# Shaping a minibinder against a bacterial cupin protein

The surface covered by the binder in this study belonged to a bacterial cupin domain-containing protein. It comprised short stretches of strand, an adjoining loop and the C-terminal tail.

Target sequence: MRLITQFLSFCTSLAFLITPFSIMAESGSTAGVNVEKLLETEQSWDGVFYKRYPKGTPQISVLKITVAPNTALAWHEHPIPNAGYVLSGRLTVENKTTGEKRLLKAGEVLAEMVDGAHRGYTGKEGVMLVVFYAGQKGIPLSTPAE

Starting minibinder, 72 residues: QQSESEDAMKQQFQIAQASMGDMSAAQLREYAKKFMKIAKKEGVSEKNLKFYAEFFRQAIEKAAEREKKEQQ

This is the structural model for those sequences.
């Protein structure tokens, strides 16, 4: 039981930095299975390192979010790690403090900011995305930001 | 400018409602306090501020009643 958590940490990107063969990621298909790694990171999209997963009772949430064209969401923060996958359309995410922006298109994945103010907004094309939250019971998925 | 800020706060409110059911009364009070502070700063109308305040009051009462029941 306890060895499973240690096994998962063994797959950190540190080994990737040491070997020259890690320059190129390779996707493959064998026996009716195709695997494509869409995200693996210790940092949010703006380059800030995640600190830790929540310590309390785990609560996974998955939201399907549809945002109409020409819509800006409020500035907010997440107290827990989360990642978003764009099903269709486009979404621009913006870091309030730095002004840094990133455009996401269908099929792309975002490692979202934790404890930092940000928002998403759409242009002429709306967006539909699925967001996975690695949360804790009793902690909100997002909070308003000043 | 004000209508955009009000729409953004309404959208944030709608998303937040999905996650409120598990919050304690204490957590809801802190959440509501922060939400109302930002809504006022963003110039949300008095009508909508009153609506949000009443919603949070009722949600907090519901959470408090659940917690009291669990202690019995």
């Amino acid at each position: 039981m306890r060895l499973i958590t240690q096994f998962l940490s063994f797959c950190t990107s540190l080994a990737f930095l040491i070997t020259p063969f890690s320059i190129m990621a390779e996707s493959g298909s064998t026996a009716g299975v195709n695997v494509e790694k869409l995200l693996e990171t210790e940092q949010s999209w703006d380059g800030v390192f995640y600190k830790r997963y929540p310590k309390g009772t785990p609560q996974i949430s998955v939201l399907k979010i549809t945002v109409a064209p020409n819509t800006a969401l409020a500035w907010h923060e997440h107290p827990i790690p989360n990642a978003g996958y764009v099903l269709s359309g486009r979404l621009t995410v913006e870091n309030k403090t730095t002004g840094e922006k990133r455009l996401l298109k269908a099929g792309e994945v975002l490692a979202e900011m934790v404890d930092g103010a940000h928002r998403g907004y759409t242009g002429k094309e709306g967006v539909m995305l699925v967001v996975f939250y690695a949360g804790q019971k009793g902690i909100p998925l997002s909070t308003p930001a000043e | 400018q004000q209508s955009e800020s009000e729409d953004a706060m309404k959208q944030q409110f709608q998303i937040a409602q999905a996650s409120m059911g598990d919050m304690s009364a204490a957590q809801l009070r802190e959440y509501a306090k922060k939400f109302m502070k930002i809504a006022k700063k963003e110039g949300v109308s008095e009508k909508n501020l009153k609506f949000y305040a009443e919603f949070f009051r009722q949600a907090i009462e519901k959470a408090a009643e659940r917690e009291k029941k669990e202690q019995q």

All structures and binding outcomes described here were computed, and none was measured. The starting design could not be placed on the target with confidence. A script chose the substitutions, and each mutant was built from, and compared with, the running best.

## 1. M9F and K37R

Binder M9 lay in helix 1 and K37 in helix 2, neither with assignable contacts. Following these substitutions, the complex showed improved predicted binding, and the mutant became the running best. F9 rested against target A74, while R37 formed a salt bridge with target E146. A nonpolar contact and a charge pair may have anchored separate helices, but their contributions were not isolated.

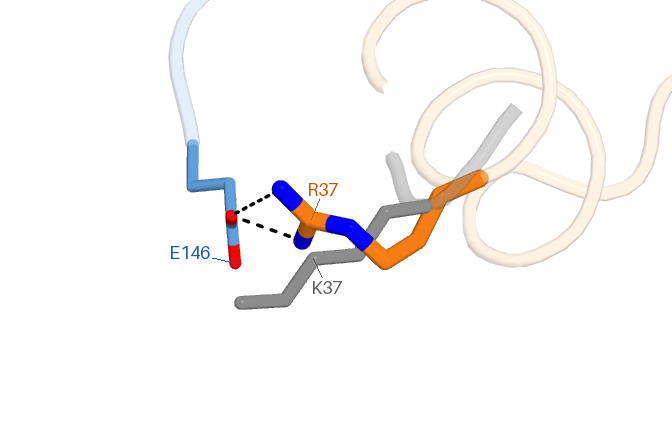
Binder K37R with target E146, showing the old side chain in gray, the new one in orange and the target in blue. These views use one predicted model apiece and draw its polar contacts as dashes; a bond that most other predictions lack is treated as absent in the text.

## 2. K34T

Binder K34, in helix 2, donated a hydrogen bond to the backbone of target P144. Predicted binding after K34T remained comparable, and the running best stood. The shorter threonine only grazed target T143 and P144, while binder F9 gained contact with P144. The hydrogen bond was apparently dispensable, or its loss was offset.

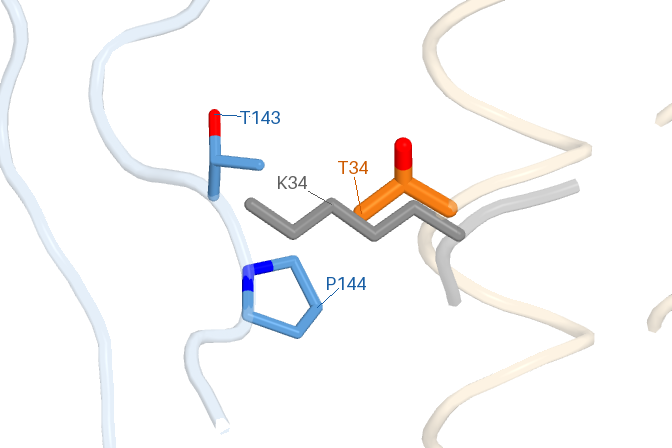
Binder K34T with target T143 and P144.

## 3. Q12Y

Binder Q12, in helix 1, lay against target A74 and hydrogen-bonded to S142. The computed call on Q12Y was far better, and it was carried forward.

Tyrosine kept both interactions and extended its packing to target H76 and P144. Its broad ring probably filled the space between loop and tail while preserving a polar contact. Nearby, binder A8 gained a main-chain hydrogen bond with target A74, binder I15 met target L73, and binder Q11 moved from L73 to T71. Binder K34 lost its bond to the P144 backbone.

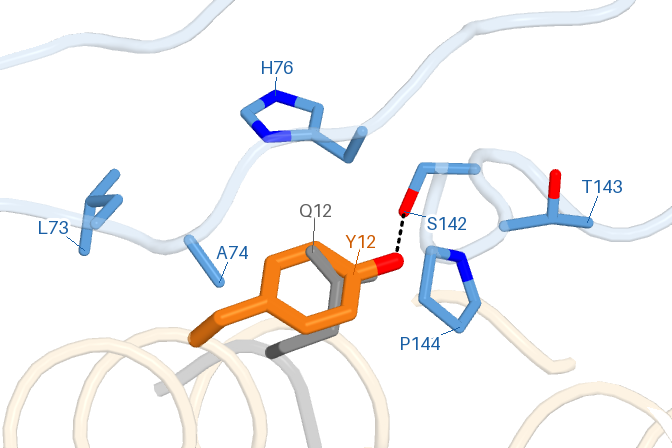
Binder Q12Y with target L73, A74, H76 and S142 through P144.

## 4. A18T

Binder A18, in helix 1, touched target L63. With A18T, the binder was predicted to engage the target much as before, and the substitution was not kept. Threonine made only marginal contact with L63, suggesting that a larger, partly polar side chain offered this leucine nothing extra.

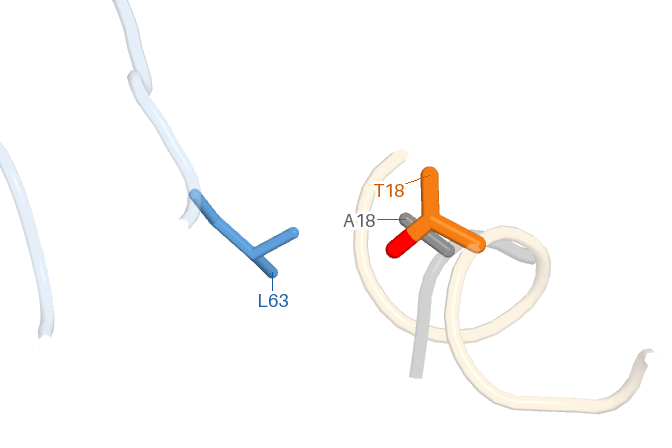
Binder A18T with target L63.

## 5. A8P

Binder A8, in helix 1, sat against target L73 and A74, its backbone hydrogen-bonded to that of A74. A8P appeared inconsequential for modelled binding, and alanine stayed. Proline preserved these contacts, and binder S19 gained a hydrogen bond to target S142. Proline lacks an amide hydrogen but can still accept a bond through its carbonyl, which may explain the tolerance.

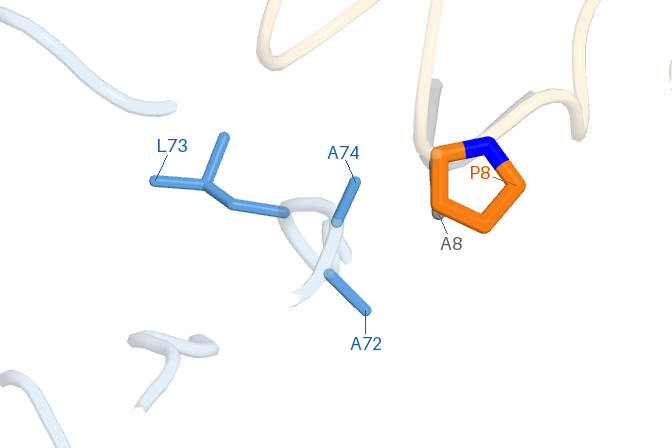
Binder A8P with target A72, L73 and A74.

## 6. K34R

In the running best, binder K34 formed a salt bridge with target E77. The K34R change was neutral for predicted binding and was set aside. Arginine maintained the bridge and added a hydrogen bond to the target P144 backbone. Either cation seemed adequate beside this carboxylate.

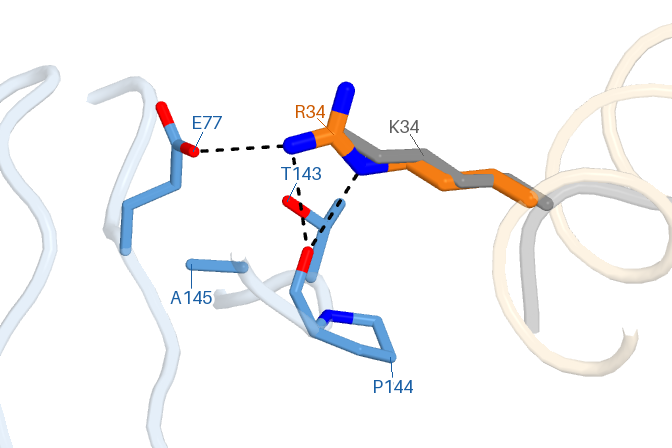
Binder K34R with target E77, T143, P144 and A145.

## 7. F9L and I38G

Binder F9 contacted target A74 and P144, while binder I38, in helix 2, lay along P144, A145 and E146. Following these substitutions, the complex showed severely impaired predicted binding, and both were discarded. L9 scarcely reached A74, G38 made no lasting contact, and binder K34 lost its bridge to target E77. Reduced hydrophobic bulk around the tail was the likely cause, though neither substitution was tested alone.

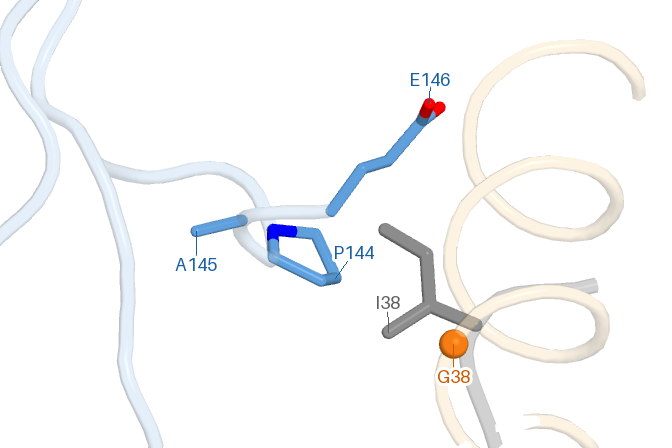
Binder I38G with target P144, A145 and E146.

## 8. D22Q

Binder D22, at the end of helix 1, hydrogen-bonded to target Q59. Computed binding after D22Q remained comparable, so aspartate was retained. Glutamine merely brushed target K137 and G138. The original bond probably contributed little, as is common where polar groups can bond to water instead.

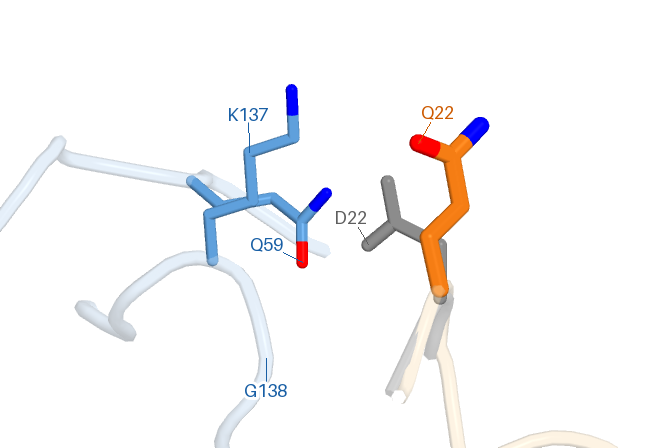
Binder D22Q with target Q59, K137 and G138.

## 9. M23L

Binder M23, in the loop after helix 1, rested on target P140. The prediction for M23L was better binding, and it joined the running best. Leucine spread its contact across target G138, I139 and P140, and binder K34 gained a hydrogen bond to target T143. The branched side chain may have fitted this part of the tail more snugly than flexible methionine.

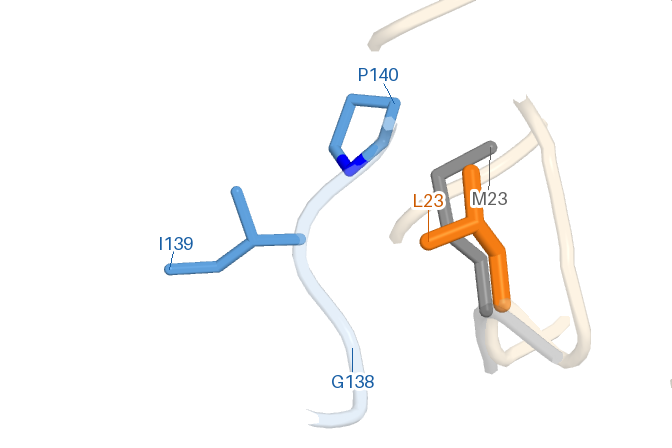
Binder M23L with target G138, I139 and P140.

## 10. S19N and Q27T

Binder S19, in helix 1, touched target L141, shared a main-chain hydrogen bond with it and also bonded to S142. Binder Q27, in helix 2, contacted target G138 and hydrogen-bonded to its backbone. With both substitutions, the binder was expected to bind more readily, and the mutant became the running best.

N19 lay against L141 and T27 against target P140, without the former hydrogen bonds. Binder K34 gained packing with target T143, whereas binder D22 left target K137 and binder Y31 lost its bond to the S142 backbone. Better packing may have outweighed the lost bonds, but the contacts did not clearly explain the gain.

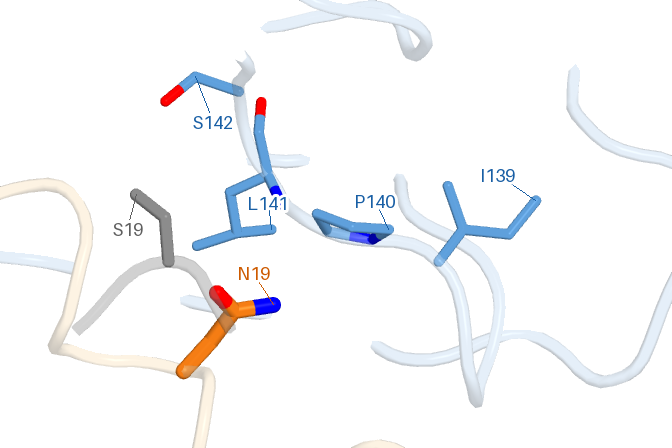
Binder S19N with target I139, P140, L141 and S142.

## 11. A8G and A18T

Binder A8 held target A74 through packing and a backbone hydrogen bond, and binder A18 touched target L63. The pair of substitutions appeared highly detrimental to predicted binding and was dropped. No reliable pose emerged. Because A18T had been tolerated in an earlier background, suspicion fell on glycine, which removes a methyl group and tends to loosen helices. A combined effect remained possible.

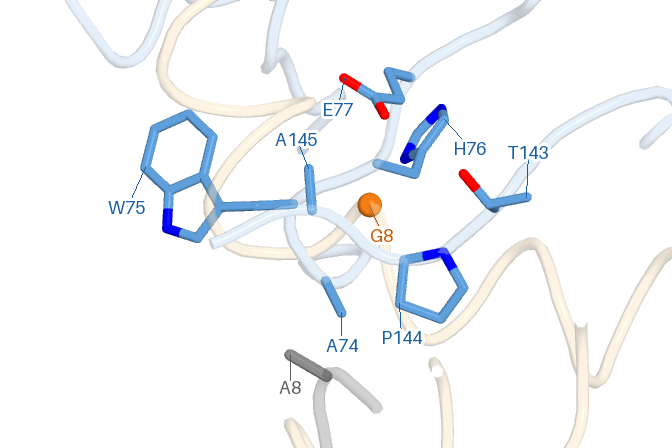
Binder A8G, laid onto the earlier design's pose, with target A74 through E77 and T143 through A145.

## 12. F9D

The ring of binder F9 lay against target A74 and P144. The F9D change hurt modelled binding greatly and was rejected. Aspartate found no stable partner, and the pose shifted. Binder A8 lost its hold on A74 and binder Q11 left target T71, although binder D22 and Y31 gained polar contacts with target K137 and S142, respectively. The nonpolar patch probably could not repay the cost of stripping water from a carboxylate.

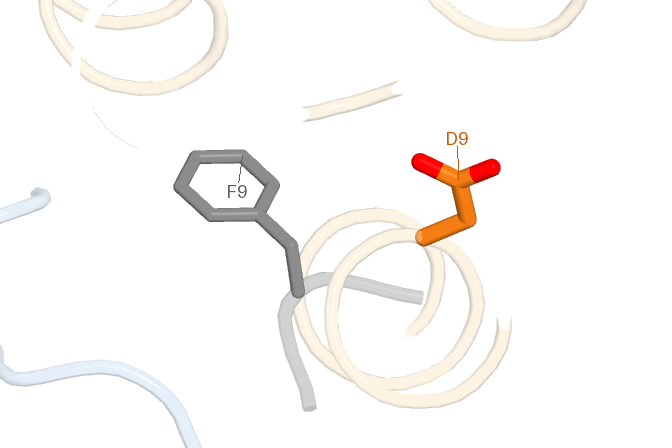
Binder F9D, with the old binder laid onto the new pose and no target residue near enough to draw.

## 13. D7R and A8G

Binder D7, in helix 1, had no persistent target contact, while its neighbor A8 touched and hydrogen-bonded to target A74. Following these substitutions, the complex showed impaired predicted binding, and neither was kept.

R7 hydrogen-bonded to target T71 and the backbones of P69 and N70, but G8 only skimmed T71 through A74. Binder F9 lost contact with target P144, and binder Y12 and K34 lost their bonds to T143. Glycine again plausibly weakened the seating of helix 1.

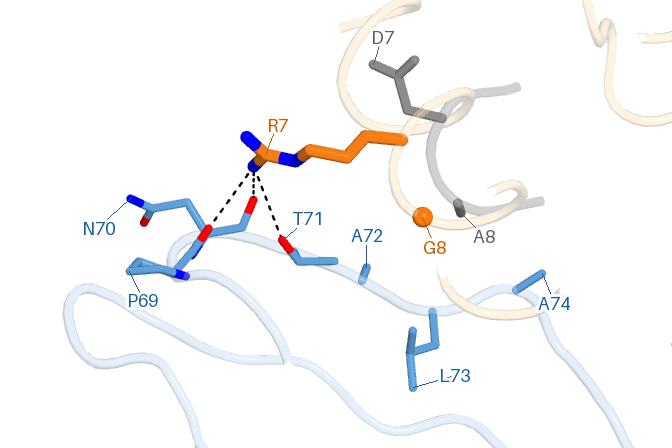
Binder A8G and D7R with target P69 through A74.

## 14. Q11Y and L23Q

Binder Q11, in helix 1, touched target T71, and binder L23 covered target G138 and P140. Predicted binding after these substitutions deteriorated sharply, leaving the running best unchanged. The mutant could not be positioned reliably. Tyrosine might have crowded the strand, or glutamine might have spoiled the nonpolar fit at the tail, but no contacts were available to distinguish these explanations.

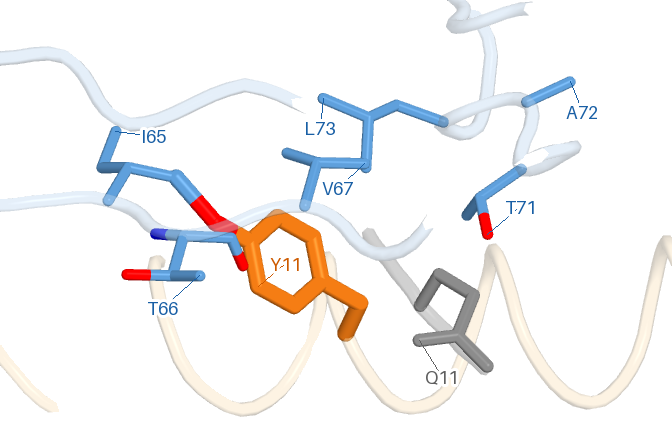
Binder Q11Y with target I65 through V67 and T71 through L73.

## 15. Y31F

Binder Y31, in helix 2, lay across target P140, T143 and P144. The computed call on Y31F was no appreciable difference, and tyrosine stayed. Phenylalanine covered the same residues, although packing lapsed between binder F9 and target P144 and between binder K34 and target T143. The ring seemed sufficient without its hydroxyl.

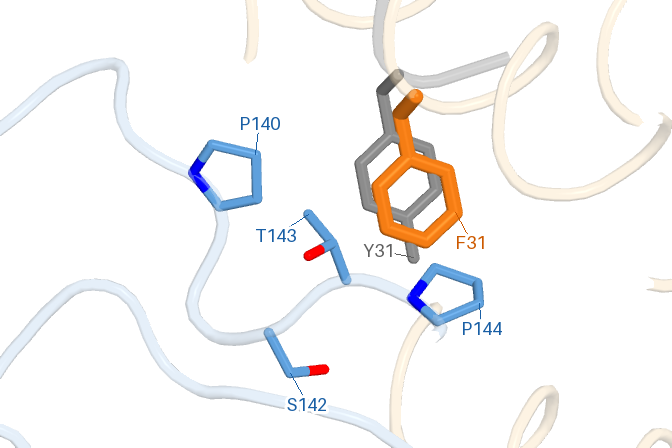
Binder Y31F with target P140, S142, T143 and P144.

## 16. D7R and Q11G

Binder D7 lacked a steady partner on the target, and binder Q11 rested on target T71. Carrying both substitutions, the binder was predicted to bind about as before, and they were not adopted. R7 lightly touched target A72 and G11 grazed L73, while binder F9 and K34 lost packing against the tail. The glutamine side chain therefore seemed dispensable, unless arginine compensated for its removal.

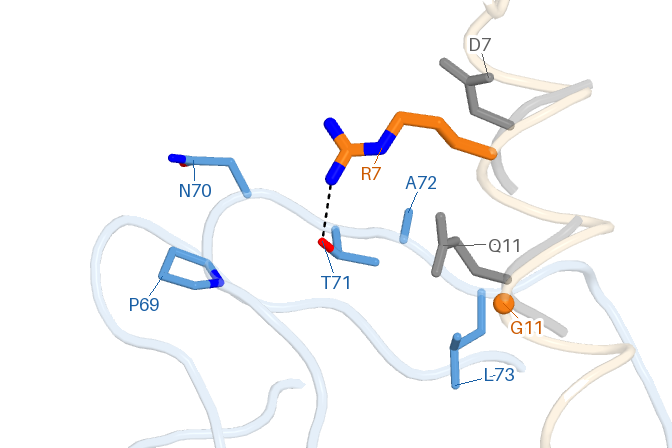
Binder Q11G and D7R with target P69 through L73.

## 17. E54G

Binder E54, in helix 3, made no sustained contact with the target. E54G appeared inconsequential for predicted binding and was not carried forward. Glycine likewise found no partner, and the position's place outside the interface probably explained the indifference.

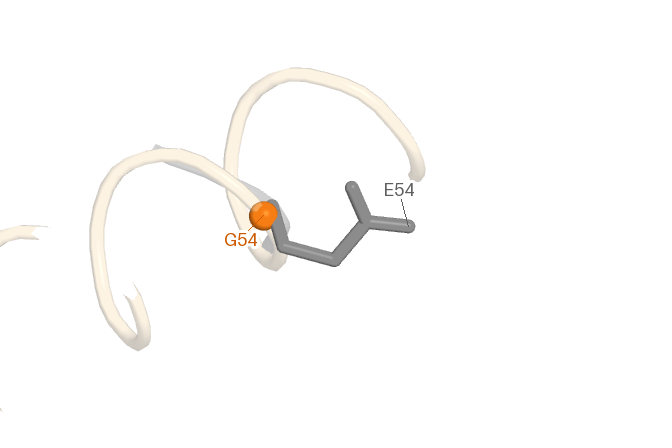
Binder E54G, with no target residue near enough to draw.

## 18. I38M and K41E

In helix 2, binder I38 lay along target P144, A145 and E146, and binder K41 formed a salt bridge with E146. The double change hurt predicted binding and was discarded. Methionine reached the same residues, but E41 had no stable contact. Binder T27 also parted from target P140, and binder K34 from target T143. Charge reversal near the acidic terminus was a likely cause, although a poorer methionine fit could not be excluded.

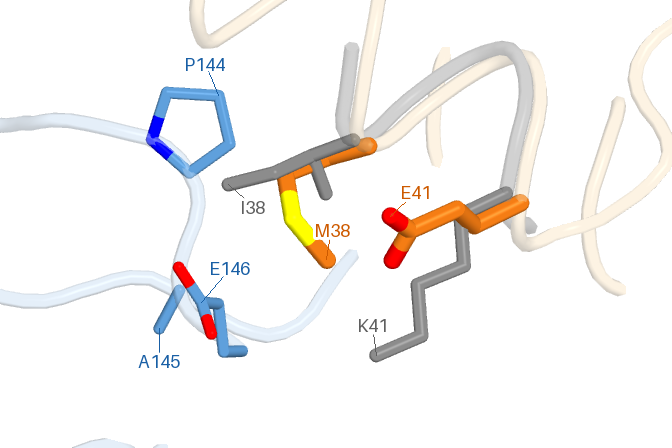
Binder I38M and K41E with target P144, A145 and E146.

## The final design and the target's preferences

The overall best was mutant 10, carrying M9F, Q12Y, S19N, M23L, Q27T and K37R. It was predicted to bind far better than the start, through a confidently modelled interface.

Final sequence: QQSESEDAFKQYFQIAQANMGDLSAATLREYAKKFMRIAKKEGVSEKNLKFYAEFFRQAIEKAAEREKKEQQ

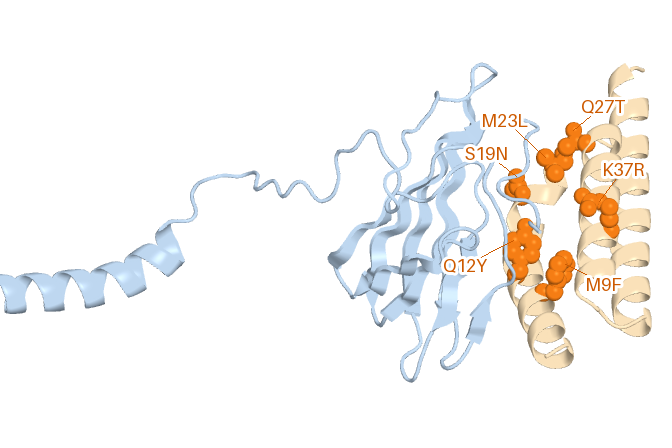
The whole final complex, with the target in pale blue, the binder in pale orange and side chains that differ from the start as orange spheres.

The predictions favored aromatic side chains on binder helix 1, with F9 and Y12 spanning target A74 and P144, and Y12 also reaching H76 and hydrogen-bonding to the tail. Alanine or proline at binder position 8 supported the backbone bond to A74. Binder I15 and A18 supplied nonpolar contacts with the target strands.

Along the tail, the models favored leucine at binder position 23 and the combination of N19 and T27, together covering target G138, P140 and L141. Binder position 31 accepted tyrosine or phenylalanine, while binder F35 and I38 added hydrophobic contact around target P144. Positive charges completed the interface, with lysine or arginine at binder position 34 facing target E77, and binder R37 and K41 facing target E146.

The clearest thing to avoid was aspartate at binder position 9. The predictions also disfavored both mutants containing A8G, and the pairs F9L with I38G, Q11Y with L23Q, and I38M with K41E. Overall, they favored preserving nonpolar packing and complementary charge, while extra hydrogen bonds were no assurance of a gain.